# Nanobody mutations against a bacterial VOC domain-containing protein

A loop tyrosine stood out in the binding site of this bacterial VOC domain-containing protein, its ring surrounded by CDR3 and framework side chains of the starting nanobody. All structures and outcomes described here were computed, and none was tested experimentally.

Target: MKRVTGIGGIFFDARDPAALRAWYKTHLGIDVQAWGGAAFAWTDDAGNPVKGSTIWSIGAADADPGAKGKPPFTVNYRVADLVGLLEALRAEGCDVLDKMDDSDYGKFGWVIDPEGNKVELWEPPAGQ

Starting nanobody: QVQLVESGGGLVQAGGSLRLSCAASGSIALFAYLGWYRQAPGKQRELVAVIIGGTITNYADSVEGRSTISSDNAKNTVYLQLSSLKPEDTAVYYCNARNPGYGGSRKREDYWGQGTQVTVSS

Computed backbone of the complex, before any changes:
């Protein structure tokens, strides 16, 4: 029933990753780790851990030509059933990209929203 | 470049336990994800357990309650403790270390070990 189950990740494309990481650590208190980001655990209303997390990460600007002139970050949405969702979005007339990745890291698909933003949809591998 | 070498596999009776180790040639603190996967003959490789961001642990349903993933940054080693082993746990077990690319899905360097065989006899 629910298509999106949460925010899977927020991924920055930075011109100067070291400087940007330092800014977020200093001014927003995000405990940026040596790999360039932080993982935010999901909890229920009582504060107990549940399965799922949001990865927040700052990396060097992407060489992907399709990303030029776009916001300097990508939002990744966690979804329950990627193949079913992409099929439904196509039937609803959404601009679903043909590419779909399927690997040990789950399934990834993309849709373009009405303002031209590339939205990343991710079905995590079983157990993640 | 990082190399990962698994050890600790072998033949074990059902109900037994094993501790798998993954020694890394470099710092494991540099990876957002540290994980164990397994591949049984004729099946696709599947996640067993993963450490996310150094602190969050997730487990496949098939091993939840019977496995513990951990890491030791000082030794650059990732561990998987398996207990109450079943014949269906028979597989080659692989260690994985990776960082997300920009956008989570983009190709990036990730590292896999060569695997260690676990065989559970009935």
């Amino acid at each position: 029933m629910k298509r999106v189950t949460g925010i899977g990740g927020i991924f920055f494309d930075a011109r100067d990753p070291a400087a940007l990481r330092a800014w977020y650590k200093t001014h927003l208190g995000i405990d940026v780790q040596a790999w360039g980001g932080a993982a935010f655990a999901w909890t229920d209303d009582a504060g107990n851990p549940v399965k799922g997390s949001t990865i927040w990460s700052i990396g060097a600007a992407d060489a992907d030509p399709g990303a030029k002139g776009k916001p300097p970050f990508t939002v990744n949405y966690r979804v329950a059933d990627l193949v079913g969702l992409l099929e439904a979005l196509r039937a609803e007339g959404c601009d679903v990209l043909d590419k779909m990745d399927d690997s040990d890291y789950g399934k990834f698909g993309w849709v373009i929203d009405p303002e031209g933003n590339k939205v990343e949809l991710w079905e995590p591998p079983a157990g993640q | 470049q990082v190399q990962l070498v698994e050890s600790g596999g072998g033949l074990v009776q059902a109900g037994g336990s094993l501790r798998l180790s993954c020694a890394a040639s470099g710092s494991i603190a540099l990876f957002a994800y540290l994980g164990w996967y397994r591949q049984a003959p004729g099946k696709q490789r599947e996640l067993v357990a993963v450490i996310i961001g150094g602190t969050i642990t997730n487990y496949a349903d098939s091993v939840e309650g019977r496995s513990t993933i951990s890491s030791d940054n000082a030794k650059n080693t990732v561990y998987l403790q398996l207990s109450s082993l079943k014949p269906e746990d028979t597989a080659v077990y692989y260690c994985n270390a990776r960082n997300p690319g920009y956008g989570g899905s983009r190709k990036r360097e990730d590292y896999w070990g060569q695997g260690t065989q676990v065989t559970v006899s009935s």

Numbering is sequential along each chain, with no antibody scheme applied. The tyrosine, target Tyr105, met binder Asn96, Arg98, Asp110 and Trp112. CDR1 lay against target Ala34 and Trp35, and CDR2 reached target Ala39, Ala41 and Ile55. Each design was built on and compared with the baseline, the best sequence up to that point.

## V50H/R98L

The V50H/R98L design was predicted to bind more strongly and became the baseline. Binder His50 rested against target Gln128, which valine had only grazed, and Leu98 kept arginine's contact with target Tyr105. Binder Ala29 and Gly53 gained backbone hydrogen bonds to target Trp35. Histidine's reach or leucine's nonpolar fit against the ring may have helped, but neither mutation was tried alone.

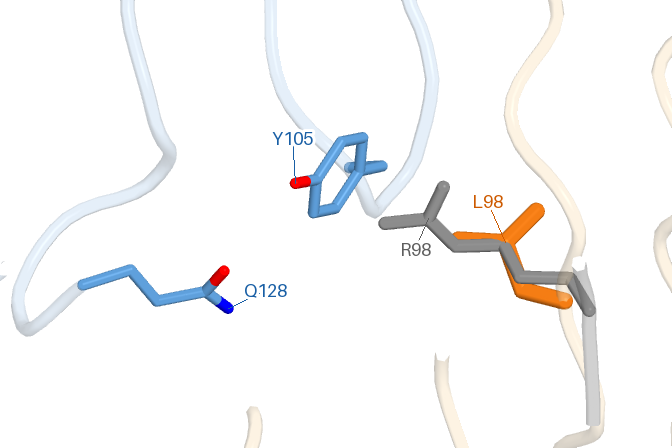
R98L with target Tyr105 and Gln128, showing the old side chain in gray, the new one in orange and target residues in blue. In every panel, a dashed line is a polar contact in that particular model; the text follows the consensus of the predictions, so the two can differ.

## A32F/R108Q

Between the baseline and A32F/R108Q, the better predicted binder was the baseline, by far. Binder Phe32 added target Ile55 to alanine's contact with target Trp35. Binder position 108 lost its charge and switched its hydrogen bond from target Ser103 to Tyr105. CDR2 lost its hydrogen bonds to target Lys51, suggesting that the bulky ring may have unseated the neighboring loop.

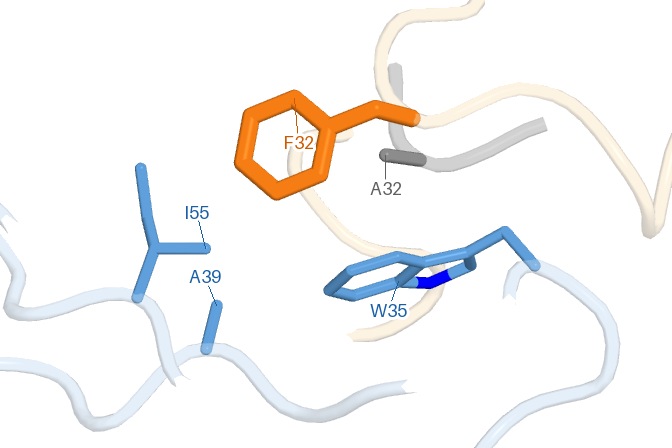
A32F beside target Trp35, Ala39 and Ile55.

## F31I/I52W

Compared with the baseline, F31I/I52W showed a large loss of predicted affinity. Binder position 31 only brushed target Trp35 before and after, while Trp52 pressed on target Ala39 and Ile55, which isoleucine had scarcely reached. Binder Gly53 and Asn58 lost hydrogen bonds, so accommodating the indole may have displaced CDR2.

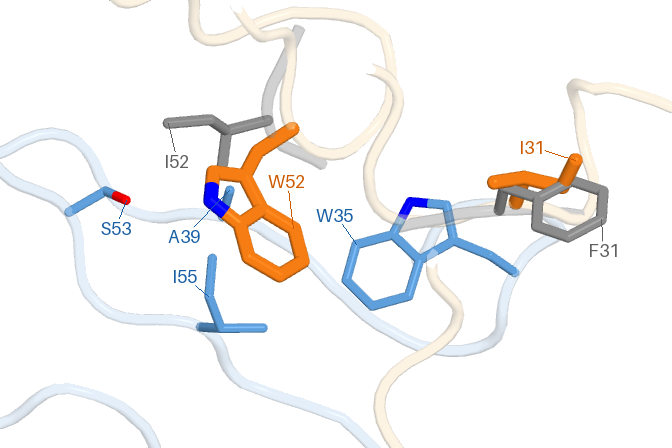
I52W and F31I with target Trp35, Ala39, Ser53 and Ile55.

## L30P/I52K

L30P/I52K left the modelled hold on the target much looser. The nanobody could not be placed reliably, so its new contacts were unknown. Binder Leu30 had rested on target Ala34, and proline may have distorted CDR1. Lysine may also have brought an unpaired charge near nonpolar target Ala39 and Ile55.

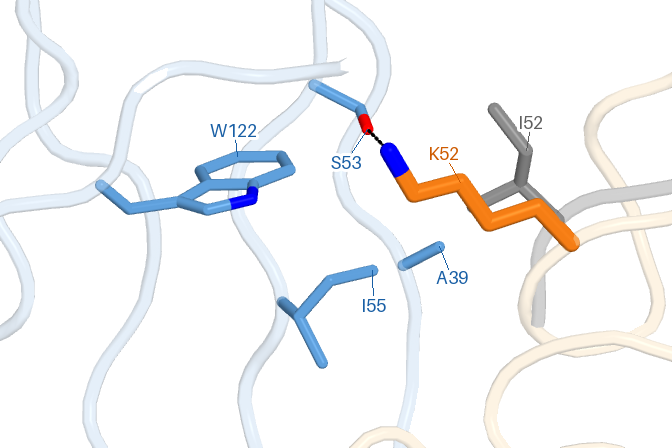
I52K with target Ala39, Ser53, Ile55 and Trp122.

## Y33W/I52L

The Y33W/I52L design was expected to bind about as strongly as the baseline, which was kept. Glancing contacts became closer, with binder Trp33 against target Ile55 and binder Leu52 against target Ala39 and Ile55. Hydrogen bonds to target Trp35 and Lys51 disappeared, perhaps offsetting the added hydrophobic contact.

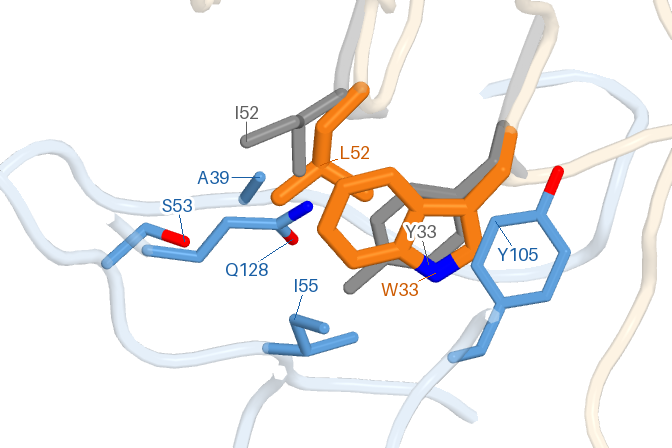
I52L and Y33W with target Ala39, Ser53, Ile55, Tyr105 and Gln128.

## G53F/P100D

Of the baseline and G53F/P100D, the predictions strongly favored the baseline. No dependable binding arrangement emerged. Binder Pro100 had made no lasting target contact, whereas the Gly53 backbone had hydrogen-bonded to target Trp35. Losing glycine's small size and flexibility was a plausible cause, although aspartate could also have disturbed CDR3.

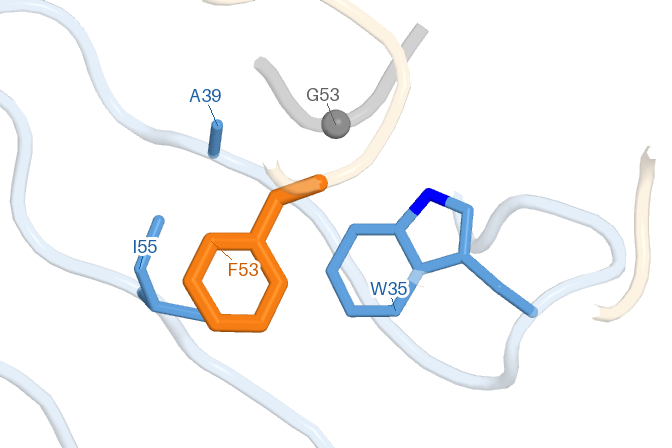
G53F with target Trp35, Ala39 and Ile55.

## T57P/G103S

Relative to the baseline, T57P/G103S showed essentially no change in computed affinity and was not carried forward. Binder position 57 had no consistent partner as either residue. Binder Ser103 touched and hydrogen-bonded to target Thr74, replacing glycine's backbone bonds to target Lys118 and Glu120 in what may have been an even trade.

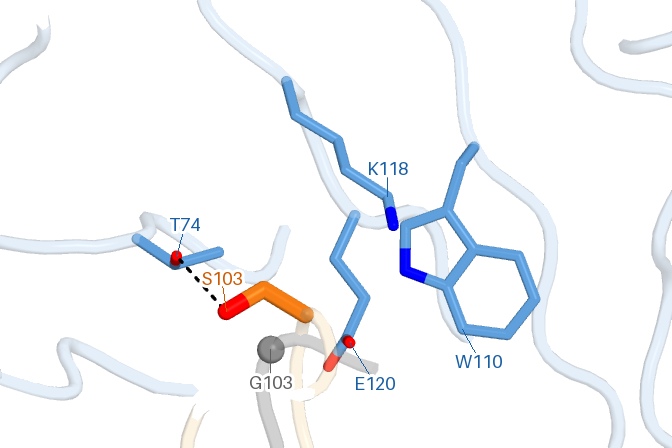
G103S near target Thr74, Trp110, Lys118 and Glu120.

## N58L/G104I

N58L/G104I loosened the predicted hold on the target. Binder Leu58 lay against target Gln128 but could not make asparagine's hydrogen bonds to target Lys51 and Gly127. Binder Ile104 met target Phe11 and Ile55, and its backbone bonded to target Ser57 instead of Lys99 and Glu120. The new nonpolar contacts apparently did not repay the lost polar ones.

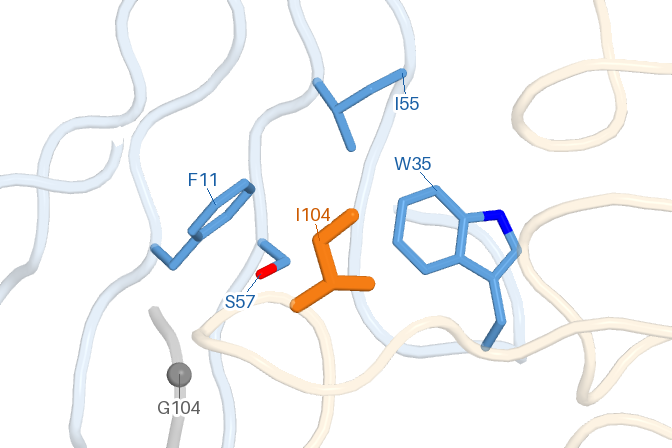
G104I with target Phe11, Trp35, Ile55 and Ser57, the old binder laid onto the new pose.

## F31Q/N58D

The F31Q/N58D design was predicted to bind about as well as the baseline and was not adopted. Binder Gln31, like phenylalanine, only skimmed target Trp35. Binder Asp58 formed a salt bridge with target Lys51 in place of hydrogen bonds to that lysine and the target Gly127 backbone. Exposed salt bridges compete with water, which may explain the lack of gain.

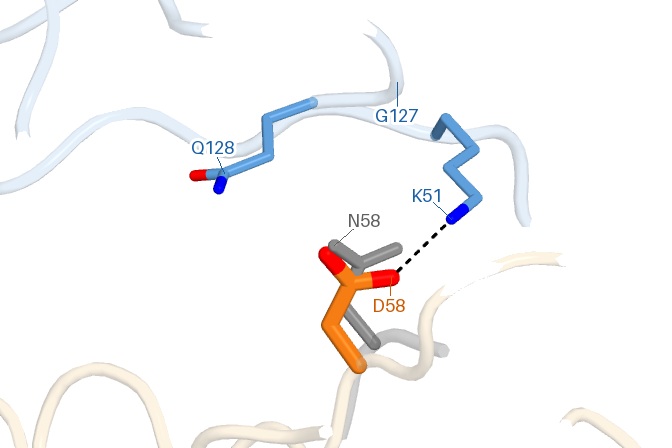
N58D beside target Lys51, Gly127 and Gln128.

## Y33V/I52Y

Between the baseline and Y33V/I52Y, neither was clearly the better predicted binder, so the baseline stayed. Binder Val33 met target Tyr105, whereas tyrosine had grazed target Ile55. Binder Tyr52 replaced isoleucine's light contacts by spreading across target Ser53, Ile55, Tyr105 and Trp122, with a hydrogen bond to Tyr105. Valine may have made room for the ring, but hydrogen bonds to target Lys51 were lost.

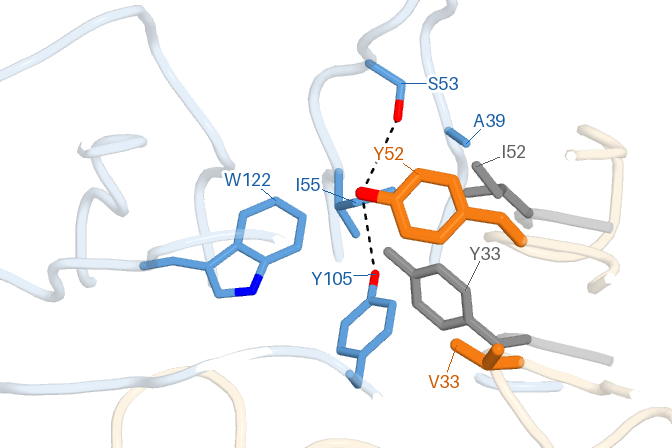
I52Y and Y33V with target Ala39, Ser53, Ile55, Tyr105 and Trp122.

## A29I/R108H

Against the baseline, A29I/R108H showed a loss of computed affinity. Binder Ile29 leaned on target Ala34 without alanine's backbone hydrogen bond to target Trp35. Binder His108, shorter than arginine, lost the bond to target Ser103 and found no stable partner. The nanobody shifted on the target, possibly because these bonds had helped position it.

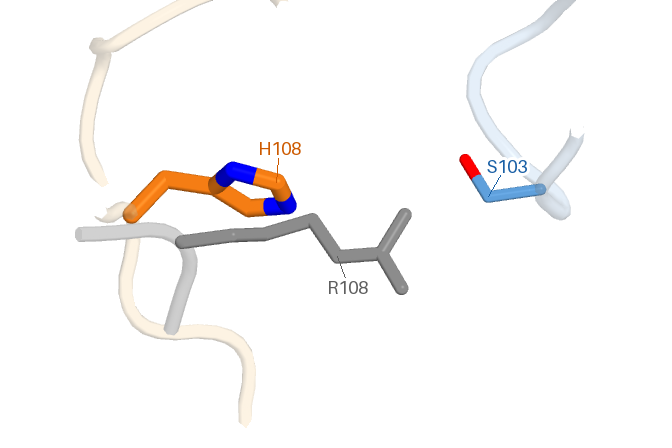
R108H with target Ser103.

## L30Q/G53L

L30Q/G53L left the modelled grip far weaker than the baseline's. Binder Gln30 only brushed target Ala34, where leucine had sat closely. Binder Leu53 kept the backbone bond to target Trp35 and added contact with target Trp35, Ala39 and Ile55. However, the salt bridge from binder Arg45 to target Asp104 broke, suggesting that the added bulk altered the fit elsewhere.

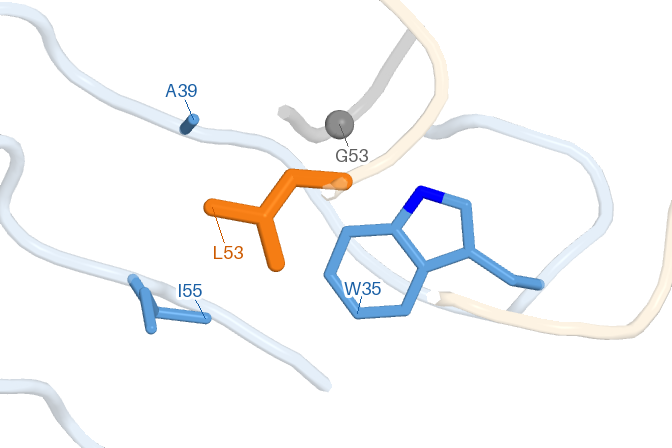
G53L beside target Trp35, Ala39 and Ile55.

## F31H/G54S

The F31H/G54S design was expected to bind more strongly and became the baseline, retaining V50H/R98L. Binder His31 and Ser54 touched target Trp35 as lightly as their predecessors, and the serine also grazed target Gln33. Binder Tyr33 settled against target Ile55, while binder Gly53 lost its bond to target Trp35. These contacts did not explain the gain.

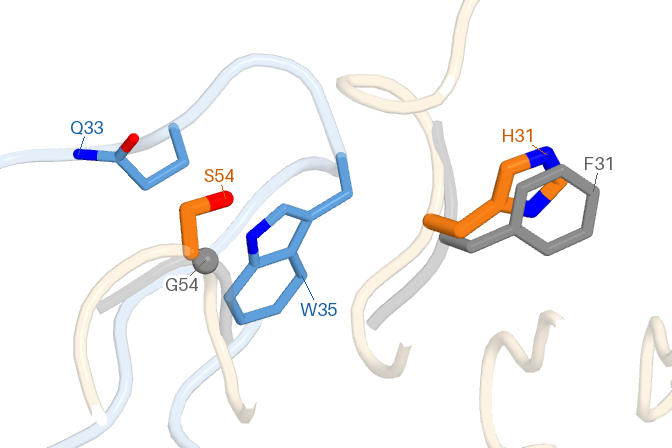
G54S and F31H near target Gln33 and Trp35.

## A32G/G104N

Of the new baseline and A32G/G104N, the baseline was much the better predicted binder. The mutant had no reliable placement. Glycine removed the binder Ala32 methyl group that had rested on target Trp35, and may have made CDR1 too flexible. Asparagine enlarged binder Gly104, previously just touching target Thr74, and may have strained CDR3.

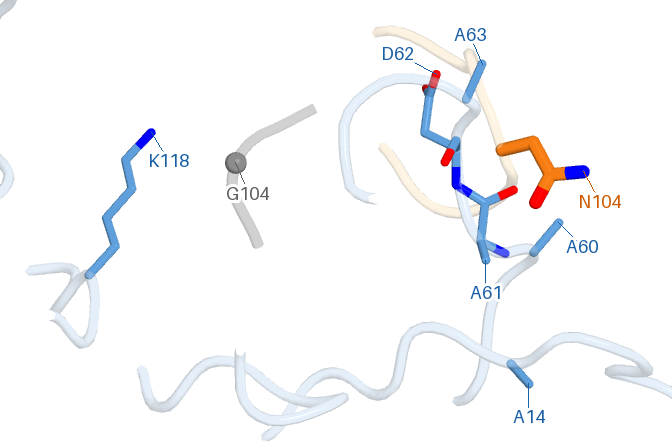
G104N with target Ala14, Ala60, Asp62 and Lys118, the variant laid onto the earlier design's pose.

## S54F/I56H

Compared with the baseline, S54F/I56H showed a steep drop in predicted affinity. The complex could not be modelled with confidence. Binder Ile56 had covered target Ala39 and Ala41, a nonpolar patch probably less suited to histidine. Phenylalanine may also have crowded target Gln33 and Trp35, which serine had only skimmed.

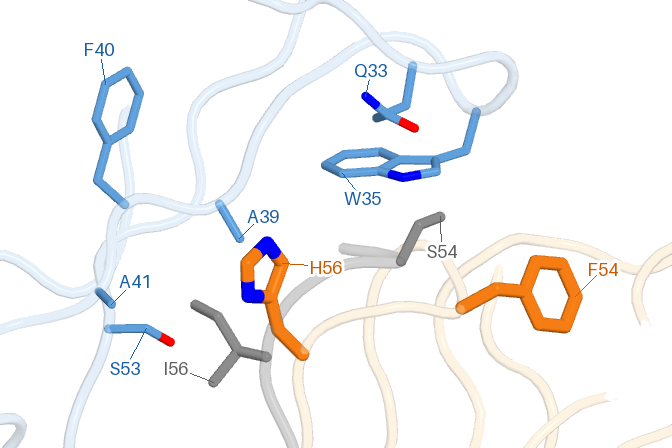
I56H and S54F with target Gln33, Trp35, Ala39 and Ala41, the variant laid onto the earlier design's pose.

## F31H/V50H/G54S/R98L

The best design overall carried F31H/V50H/G54S/R98L. It was predicted to bind better than the starting nanobody, and its interface was modelled with confidence.

Final nanobody: QVQLVESGGGLVQAGGSLRLSCAASGSIALHAYLGWYRQAPGKQRELVAHIIGSTITNYADSVEGRSTISSDNAKNTVYLQLSSLKPEDTAVYYCNALNPGYGGSRKREDYWGQGTQVTVSS

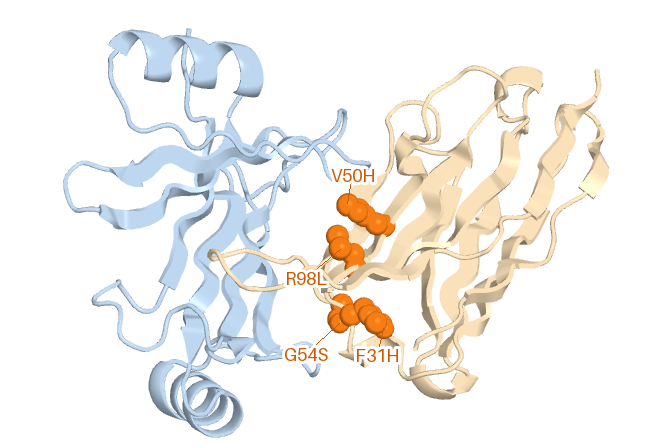
The final complex, with the target in pale blue, the binder in pale orange and the side chains changed from the start as orange spheres.

## What the predictions favored

The predictions favored enclosing target Tyr105 with nonpolar surface from binder Leu98 and Trp112 and hydrogen bonds from binder Asn96, Asp110 and Trp112. Positive binder Arg45 and Arg108 paired with target Asp104 and Asp101, respectively. Aromatic binder Tyr102 covered target Phe11 and Phe108, and binder His50 reached target Gln128.

Around target Trp35, the favored binder offered a backbone hydrogen bond from Ala29, a small methyl group at Ala32, and aliphatic Leu30 and Ile56 against the nearby target alanines. Polar His31 and Ser54 suited the binder's edge as a pair.

Mutations always came in pairs, so single-position advice remains inference. The predictions disfavored every design replacing binder Leu30, Ala32, Gly53, Gly104 or Arg108, as well as A29I and S54F/I56H where they appeared. Binder position 52 tolerated leucine or tyrosine alongside a mutation at position 33, whereas designs with tryptophan or lysine there fared far worse. Extra bulk against target Ile55 brought no predicted gain and often came with lost hydrogen bonds elsewhere.